# Side-chain replacements in a nanobody against a DUF551 protein

The target was a DUF551 domain-containing protein from Enterobacterales, and the sequence used may represent just one domain of it. The modeled site consisted mostly of loops, with a few strand residues among them.

Target sequence: MNWIKTSKKMPPFGQAVLVVYGQHIQKITYEIIHCDNTNELRWFPHNNSDHDSADLETFDYWMPLSALPQPPEE

Starting nanobody (VHH): QVQLQQSGGGLVQAGGSLRLSCAASGRTFSIIYTGWFRQAPGKEREFVGGIEWGGGSTTYADSVRGRFTISRDDAKATVYLQMNSLKPEDTAVYYCATVVVDGSLRPEDIVVIWGQGTQVTVSS

Predicted complex (target, then binder):
């Protein structure tokens, strides 16, 4: 499992994921939500009111939390 | 770096409860997320749920809906999985996995550390 470029594939709506901004992994998770008032997609902090929503272009990469890579050891 | 020590687990009757612990040591300030996974014999590893360290938000797989709760004790750098209303199909080895990034927060520096696993057996 690797980082996914947002421009190539978006996460399912409402799914919390790890995201990257400015080459930095963000310490809170985000989800994409469809905004009714503008009919656009935005990133919203997952269950976290301390952070603002962001334009779709803000996070270049994302990673799902449901499938983390296993250790490479044999 | 970061080491994980799992504890808890064991044998319990259906309907019972158990609490698993995933204690982190070392550079725990580098942790951004901890997930719980489980694997039953002959099956693929399954996501159970997880918690972000930055904001404390939790996520759960549908199969554990309303029965499992994840929490974190910041002082002990320990994540807990509280399992209630246990069913025989919850029988598995449970693993915690912690996503670690050093102070640079660069995507290429991401490391996932896995706990050793703990057996949970739910008898009918």
């Amino acid at each position: 499992m690797n980082w996914i470029k947002t421009s190539k594939k978006m996460p399912p709506f409402g799914q919390a994921v790890l995201v990257v901004y400015g080459q930095h992994i963000q310490k809170i998770t985000y989800e994409i939500i469809h905004c009714d008032n503008t009919n656009e997609l935005r990133w919203f902090p997952h269950n976290n009111s301390d952070h603002d929503s962001a334009d779709l272009e803000t996070f270049d990469y994302w990673m799902p939390l449901s499938a983390l890579p296993q250790p490479p050891e044999e | 770096q970061v080491q994980l020590q799992q504890s808890g687990g064991g044998l319990v009757q259906a309907g019972g409860s158990l609490r698993l612990s995933c204690a982190a040591s070392g550079r725990t300030f580098s942790i951004i997320y901890t997930g719980w996974f489980r694997q039953a014999p002959g099956k693929e590893r399954e996501f159970v749920g997880g918690i972000e360290w930055g904001g404390g938000s939790t996520t759960y797989a549908d199969s554990v809906r309303g029965r499992f709760t994840i929490s974190r004790d910041d002082a002990k750098a320990t994540v807990y999985l509280q399992m209630n209303s246990l069913k025989p199909e919850d029988t598995a080895v449970y693993y915690c996995a912690t996503v670690v990034v050093d102070g640079s927060l660069r995507p290429e520096d991401i490391v996932v550390i896995w706990g050793q696993g703990t057996q949970v057996t739910v008898s009918s």

Residues are numbered sequentially along each chain, without an antibody numbering scheme. All structures and effects on binding described here were computed, and none has been tested experimentally.

In the starting model, the binder's CDR2 lay against target Lys27 to Thr29 and the loop containing His46. CDR3 covered target Trp3, Val20 and the stretch around Ile25, while the binder's framework, with help from CDR1 and CDR3, met the target segment from Leu65 to Pro71. Each mutant was built on and compared with the current lead, meaning the best design up to that point.

## CDR2 and its neighbors around target Thr29

The first mutant was E52D/G55L. Binder Glu52 had rested against target Ile28 and Thr29, hydrogen bonding to both the side chain and backbone of Thr29, while Gly55 only grazed target Lys27, Ile28 and Asn48. Predicted binding was stronger, and this mutant became the current lead. The shorter Asp52 kept the hydrogen bonds, and Leu55 reached target Ile28, Asn48 and His51. Leucine plausibly covered surface that glycine had left open, although neither replacement was tested alone.

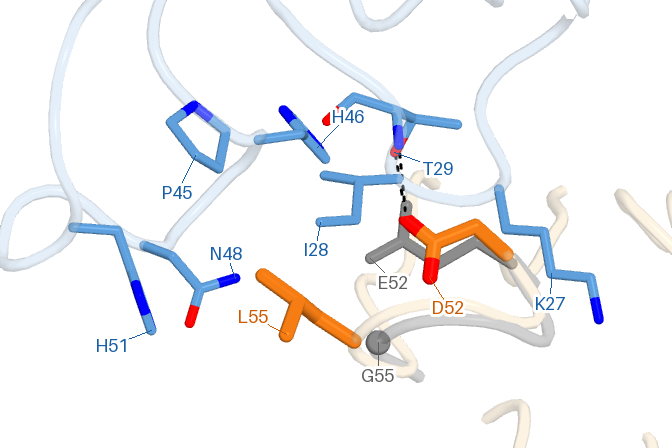
E52D/G55L near target Ile28, Thr29, Asn48 and His51, with old side chains in gray, new ones in orange and target residues in blue. Dashes in these pictures mark polar contacts in a single prediction; a bond that most other predictions lack is treated as absent in the text.

Y33R/S104A changed a CDR1 tyrosine that touched target Leu65 and a CDR3 serine at the fringe of target His24. The result was a far poorer predicted binder. It could not be placed reliably on the target, so there were no new contacts to inspect. One possible cause was the cost of bringing arginine's charge against a leucine-rich surface.

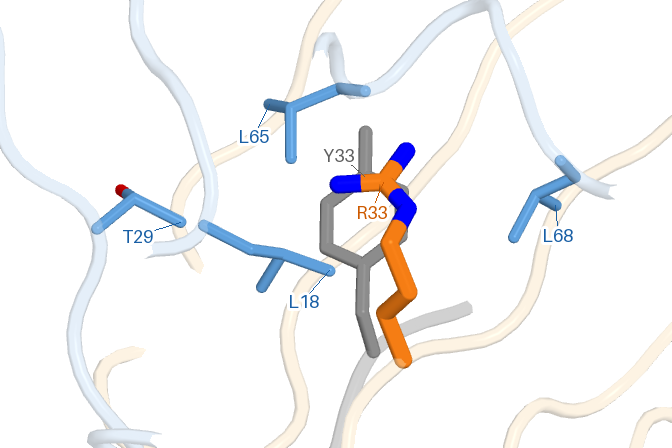
Y33R with target Leu18, Thr29, Leu65 and Leu68.

In S57L, the binder gave up a CDR2 serine that lay against target His46 and hydrogen bonded to its backbone and to target Asn48. Predicted binding was essentially unchanged, and the replacement was not kept. Leu57 contacted target Pro45 and His46 without those hydrogen bonds, and binder Leu55 lost touch with Asn48. Added nonpolar contact may have offset the polar losses.

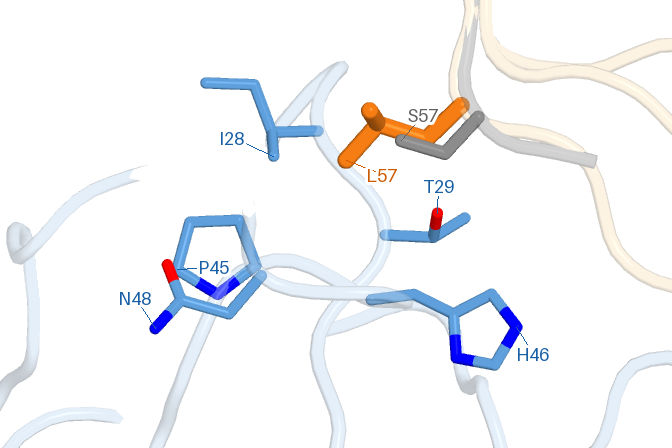
S57L beside target Pro45, His46 and Asn48.

I31P/V99W/R106Q spanned CDR1 and CDR3. Binder Val99 had contacted target Leu68, whereas Ile31 and Arg106 merely brushed target Lys27 and Gln23, respectively. The combination was expected to leave affinity about where it was, so the current lead stayed. Trp99 spread across target Met1, Leu18, Leu65 and Leu68, the other two positions remained peripheral, and binder Phe37 lost contact with target Ser66. There appeared to be room for a large ring, but the wider contact brought no net benefit in this combination.

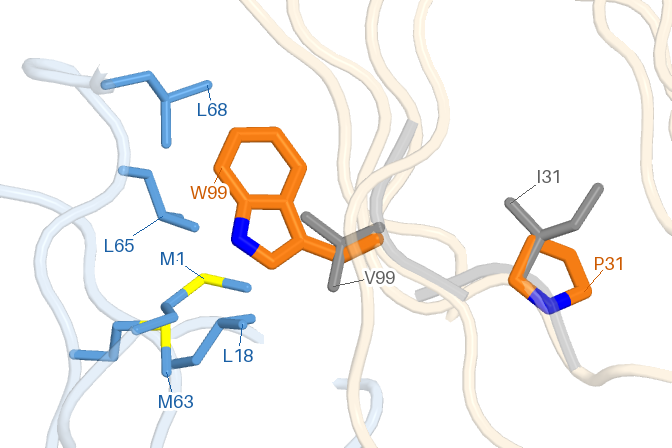
V99W and I31P, shown with target Met1, Leu18, Leu65 and Leu68.

D52N/W53D altered the CDR2 aspartate bonded to target Thr29 and the adjacent tryptophan, which had little contact with target Lys27. This pair was expected to reduce affinity and was dropped. Asp53 formed a salt bridge with Lys27, but Asn52 lost the bond to the Thr29 backbone, and binder Ser57 and Thr58 lost contacts with target His46. An amide offers fewer acceptor atoms than a carboxylate, which could explain the loss at Thr29, though removing the tryptophan may also have mattered.

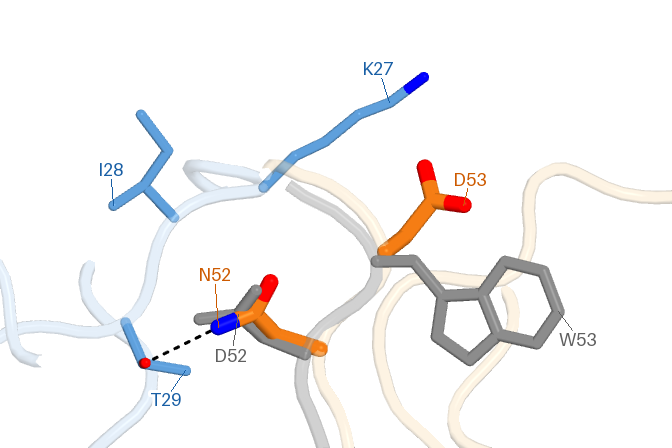
D52N/W53D next to target Lys27, Ile28 and Thr29.

## The target loops around Lys27 and His46

I32V shortened a CDR1 side chain that touched target Ile25 and Lys27. Predicted binding held steady, and the current lead kept its isoleucine. Val32 still reached Ile25 but no longer Lys27, suggesting that the lysine contact contributed little.

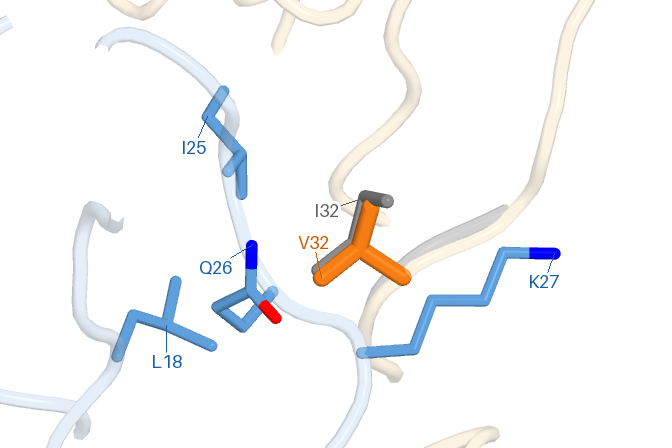
I32V with target Leu18, Ile25, Gln26 and Lys27.

S104N replaced the CDR3 serine that skimmed target His24. The mutant was neither a better nor a poorer predicted binder and was set aside. Asn104 stayed just as marginal, as might be expected when one small polar residue replaces another at the edge of a site.

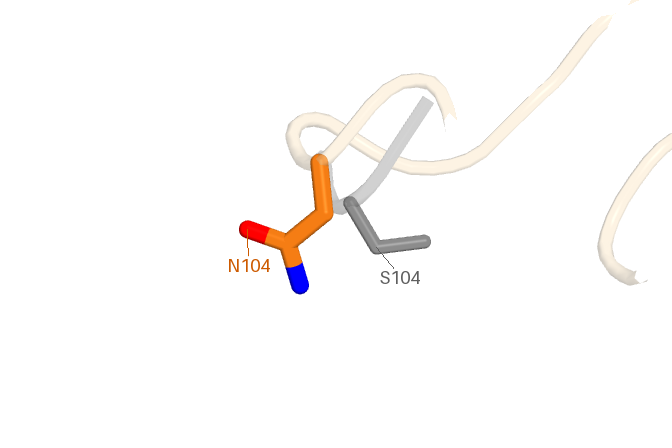
S104N, with no target residue near enough to be drawn.

S57K returned to the binder serine that hydrogen bonded to target Asn48 and the His46 backbone. Predicted binding was weaker, so serine stayed. Lys57 made only glancing contact with target His46 to Asn48, and binder Leu55 again lost Asn48. Both lysine and leucine gave up the serine's hydrogen bonds, but only leucine supplied close contact in return, which probably accounted for the difference.

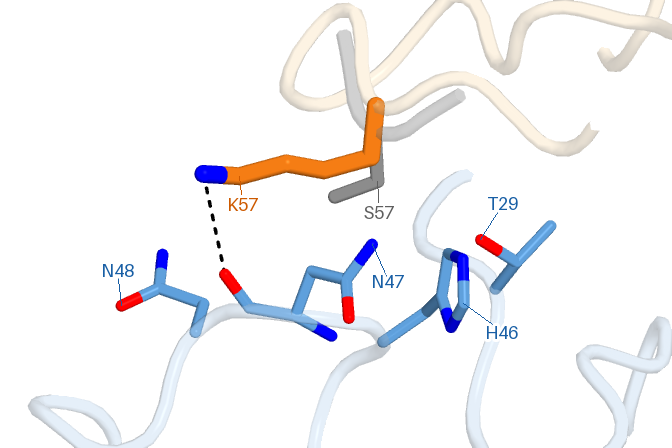
S57K near target His46, Asn47 and Asn48.

I31V/Y33L/D52Y combined replacements of binder Ile31, on the margin of target Lys27, Tyr33, against target Leu65, and Asp52, bonded to target Thr29. Together they were expected to reduce affinity sharply, and none was carried forward. No dependable bound arrangement emerged. A bulky tyrosine seemed unlikely to reproduce the compact hydrogen bonding of Asp52, but its effect could not be separated from that of Y33L.

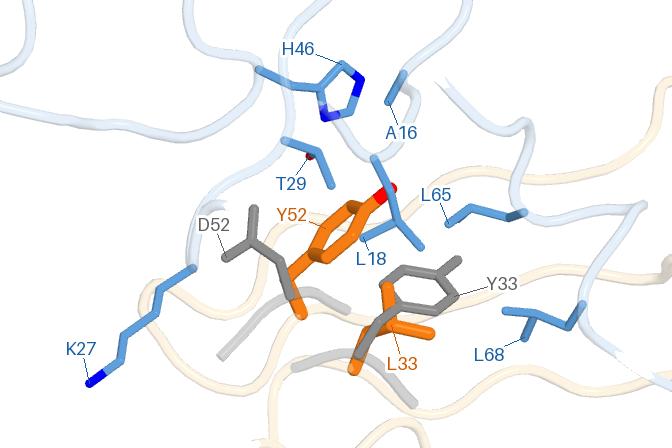
D52Y and Y33L with target Leu18, Thr29, His46 and Leu65.

I31V was then made alone, trimming the CDR1 residue that scarcely reached target Lys27. There was no appreciable change in predicted binding, and the current lead was retained. Val31 remained equally peripheral, which pointed to position 33, position 52 or both as the source of the preceding loss.

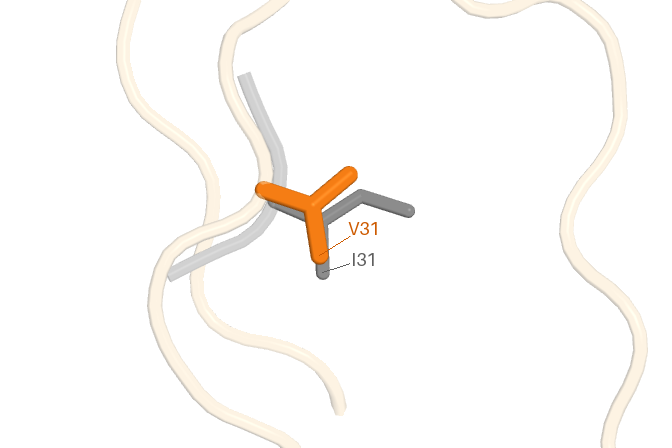
I31V, with no target residue within drawing distance.

## CDR3 and other contacts from target His24 to Leu68

V99A cut back the CDR3 valine that leaned on target Leu68. It gave a comparable predicted binder and was not adopted. Ala99 hardly reached the leucine. Taken with the earlier tryptophan mutant, this suggested that side-chain size at position 99 mattered little.

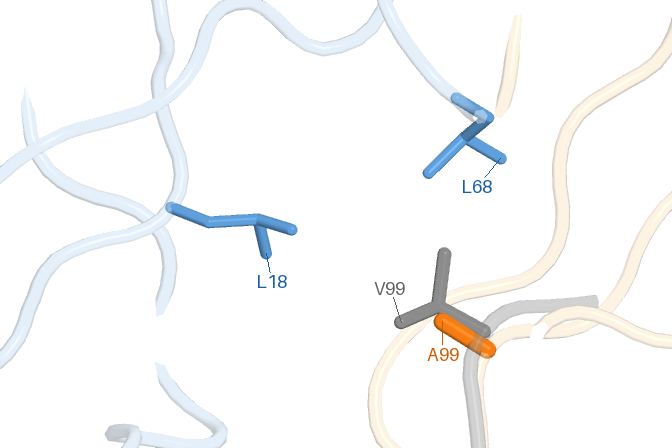
V99A beside target Leu18 and Leu68.

L105I changed the branching of a CDR3 residue that contacted target His24 and shared a backbone hydrogen bond with target Ile25. Expected affinity stayed about the same, leaving the current lead in place. Ile105 retained the His24 contact but lost the backbone bond, while binder Thr59 gained contact with target Leu65. Either those changes balanced or neither counted for much.

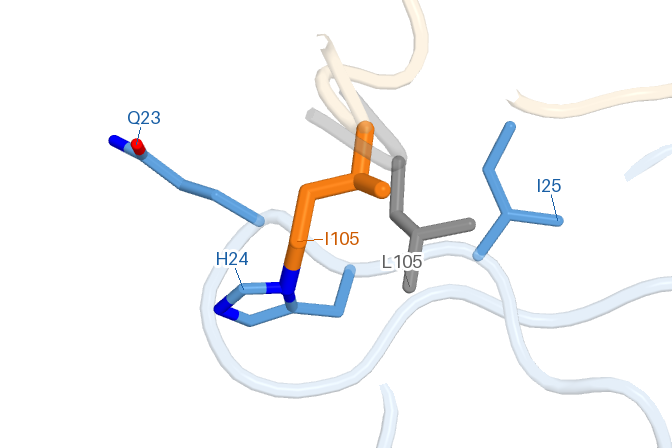
L105I alongside target Gln23, His24 and Ile25.

S30D put a negative charge in CDR1, where serine had only brushed target Lys27. Predicted binding was much as before, and the replacement was not retained. Asp30 did settle against Lys27 and form a salt bridge. Ion pairs at the rim of an interface often yield little because both partners are already well hydrated, and that may have applied here.

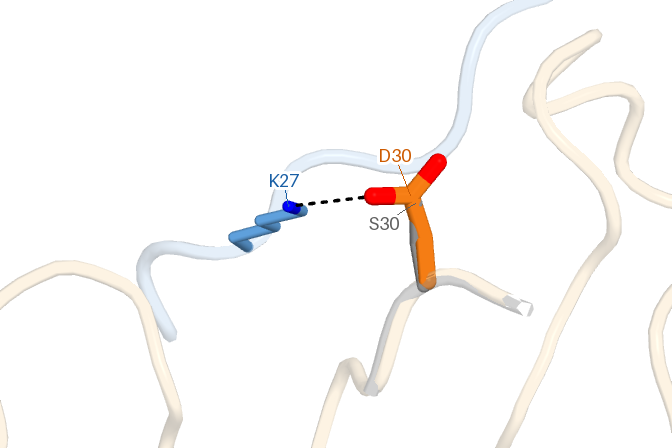
S30D and target Lys27.

Y33D/T59D/V112P involved all three CDRs. Binder Tyr33 had touched target Leu65, Thr59 had hydrogen bonded to target His46, and Val112 had rested on target Leu68 and Pro69. Predicted binding was far weaker, and the mutant was discarded. The modeled complex was too uncertain for contacts to be assigned. Charge near the target's leucines and a proline distorting the end of CDR3 were both plausible causes.

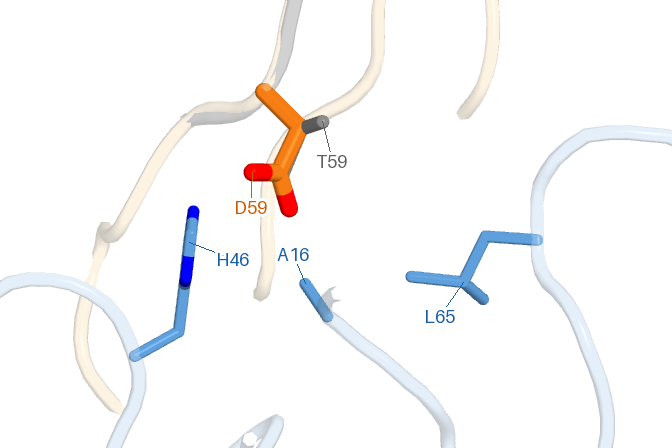
T59D, with the mutant superimposed on the earlier design's pose, near target Ala16, His46 and Leu65.

I31E/T58S replaced binder Ile31, on the edge of target Lys27, and Thr58, whose backbone hydrogen bonded to target His46 and Asn47. The pair had no clear effect on predicted affinity and was left behind. Glu31 remained peripheral, and Ser58 preserved the bonds, presumably because they came from the main chain. Elsewhere, binder Pro107 lost its backbone bond to target Trp3 at no evident net cost.

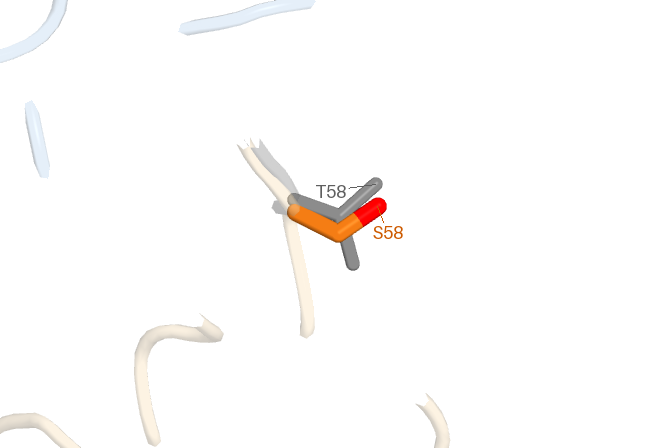
T58S, with no target residue close enough to appear.

## The surface around target Trp3, Val20 and Leu18

P107L replaced the CDR3 proline that sat against target Trp3 and Val20 and hydrogen bonded to Trp3 through its backbone. The mutant was a better predicted binder and became the current lead. Leu107 kept both nonpolar contacts, added contact with target Gln23, and exchanged the Trp3 hydrogen bond for a backbone-to-backbone bond with Gln23. Binder Thr59 also gained contact with target Leu65. Unlike proline, leucine has a backbone NH to donate, so it may have improved main-chain pairing while still suiting the hydrophobic patch.

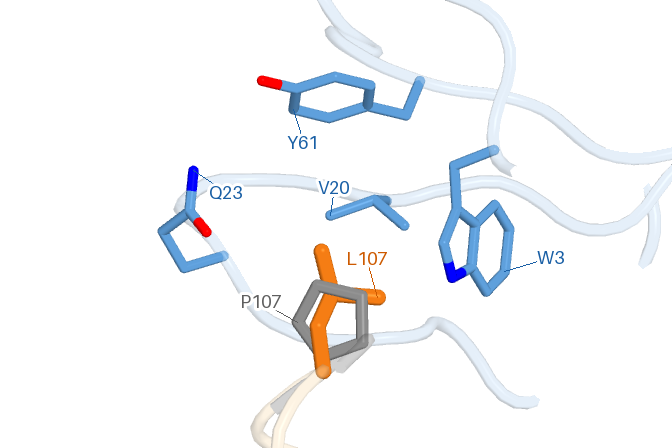
P107L among target Trp3, Val20, Gln23 and Tyr61.

L105S/D109N/I110V changed the same loop. Binder Leu105 had touched target His24 and paired with the Ile25 backbone, Asp109 had no persistent target contact, and Ile110 had lain against target Ile25. This set was expected to enhance affinity, and all three replacements entered the current lead. Ser105 hydrogen bonded to His24 while keeping the backbone pairing, Val110 touched target Met1 as well as Ile25, and Asn109 still had no steady partner. A polar partner for histidine was a reasonable explanation, but the Met1 contact or the removal of a charge could also have contributed.

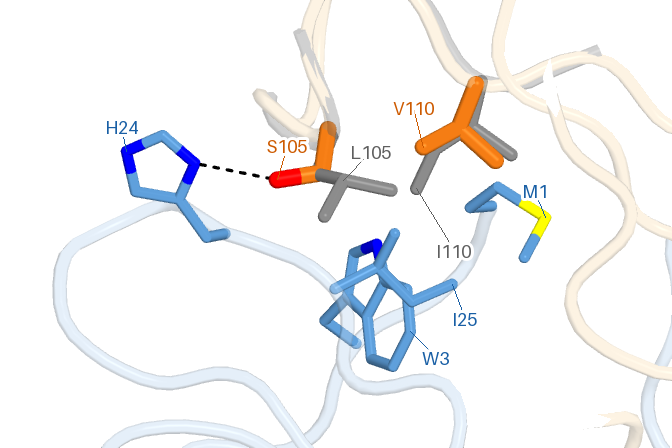
L105S and I110V with target Met1, Trp3, His24 and Ile25.

Y33A removed the CDR1 ring, which in the current lead contacted target Leu18, Leu65 and Leu68. Predicted binding was about the same, and tyrosine was retained. Ala33 only grazed Leu18 and Leu65. Among other shifts, binder Ser57 gained a hydrogen bond to target Asn48, and Thr59 traded target His46 and Leu65 for Ala16. The ring was apparently dispensable in this background, so the earlier losses involving position 33 may have reflected the incoming side chains or accompanying replacements more than the absence of tyrosine.

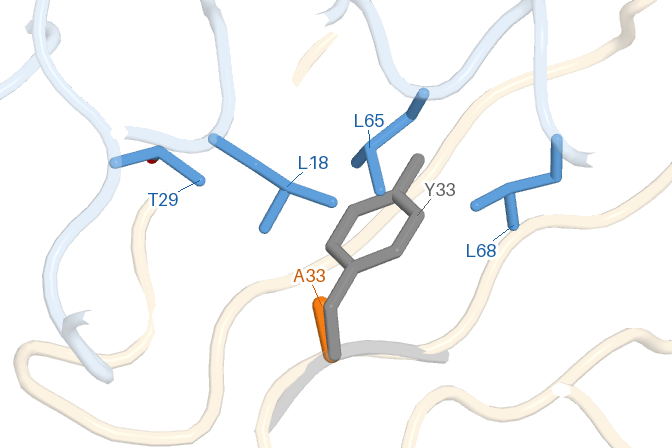
Y33A with target Leu18, Thr29, Leu65 and Leu68.

## The whole interface

The best design overall carried E52D/G55L/L105S/P107L/D109N/I110V. Its predicted binding was far stronger than that of the starting nanobody, although the interface was modeled with only moderate confidence.

Final sequence: QVQLQQSGGGLVQAGGSLRLSCAASGRTFSIIYTGWFRQAPGKEREFVGGIDWGLGSTTYADSVRGRFTISRDDAKATVYLQMNSLKPEDTAVYYCATVVVDGSSRLENVVVIWGQGTQVTVSS

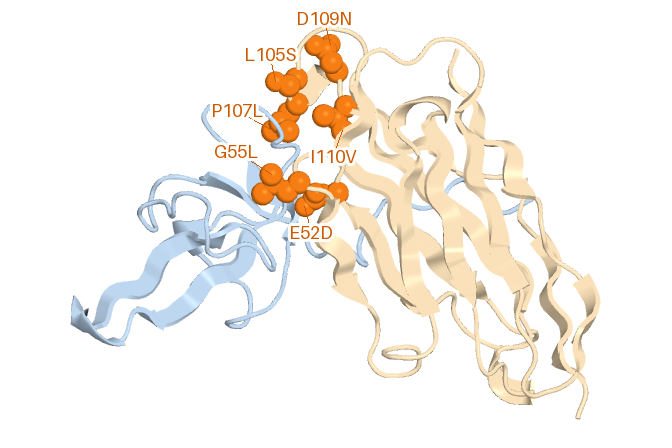
The final complex, with the target in pale blue, the binder in pale orange and side chains that differ from the start as orange spheres.

In CDR2, the predictions favored a short carboxylate at binder position 52, facing target Thr29, together with leucine at 55 over target Ile28, Asn48 and His51. Position 57 accepted either a hydrogen-bonding serine or a leucine that fitted against the target's His46 loop. In CDR3, they favored leucine at 107, with its side chain on target Trp3 and Val20 and its backbone bonded to Gln23. That was the only gain traced to a single replacement. Binder Ser105, facing target His24, was favored as part of a set with Asn109 and Val110.

Binder Phe37, Phe47, Val112 and Trp114 provided a hydrophobic cover for the target's Leu65 to Pro71 segment, though their individual importance was not tested. Extra bulk at binder position 99 and a salt bridge to target Lys27 brought no net predicted gain in the mutants that had them. The predictions argued against lysine at 57 and, less certainly because the replacements came in groups, against charge at 33, loss of the carboxylate at 52, and aspartate at 59 or proline at 112. Overall, they favored nonpolar side chains over the target's hydrophobic patches and short polar groups placed to hydrogen bond with its loops.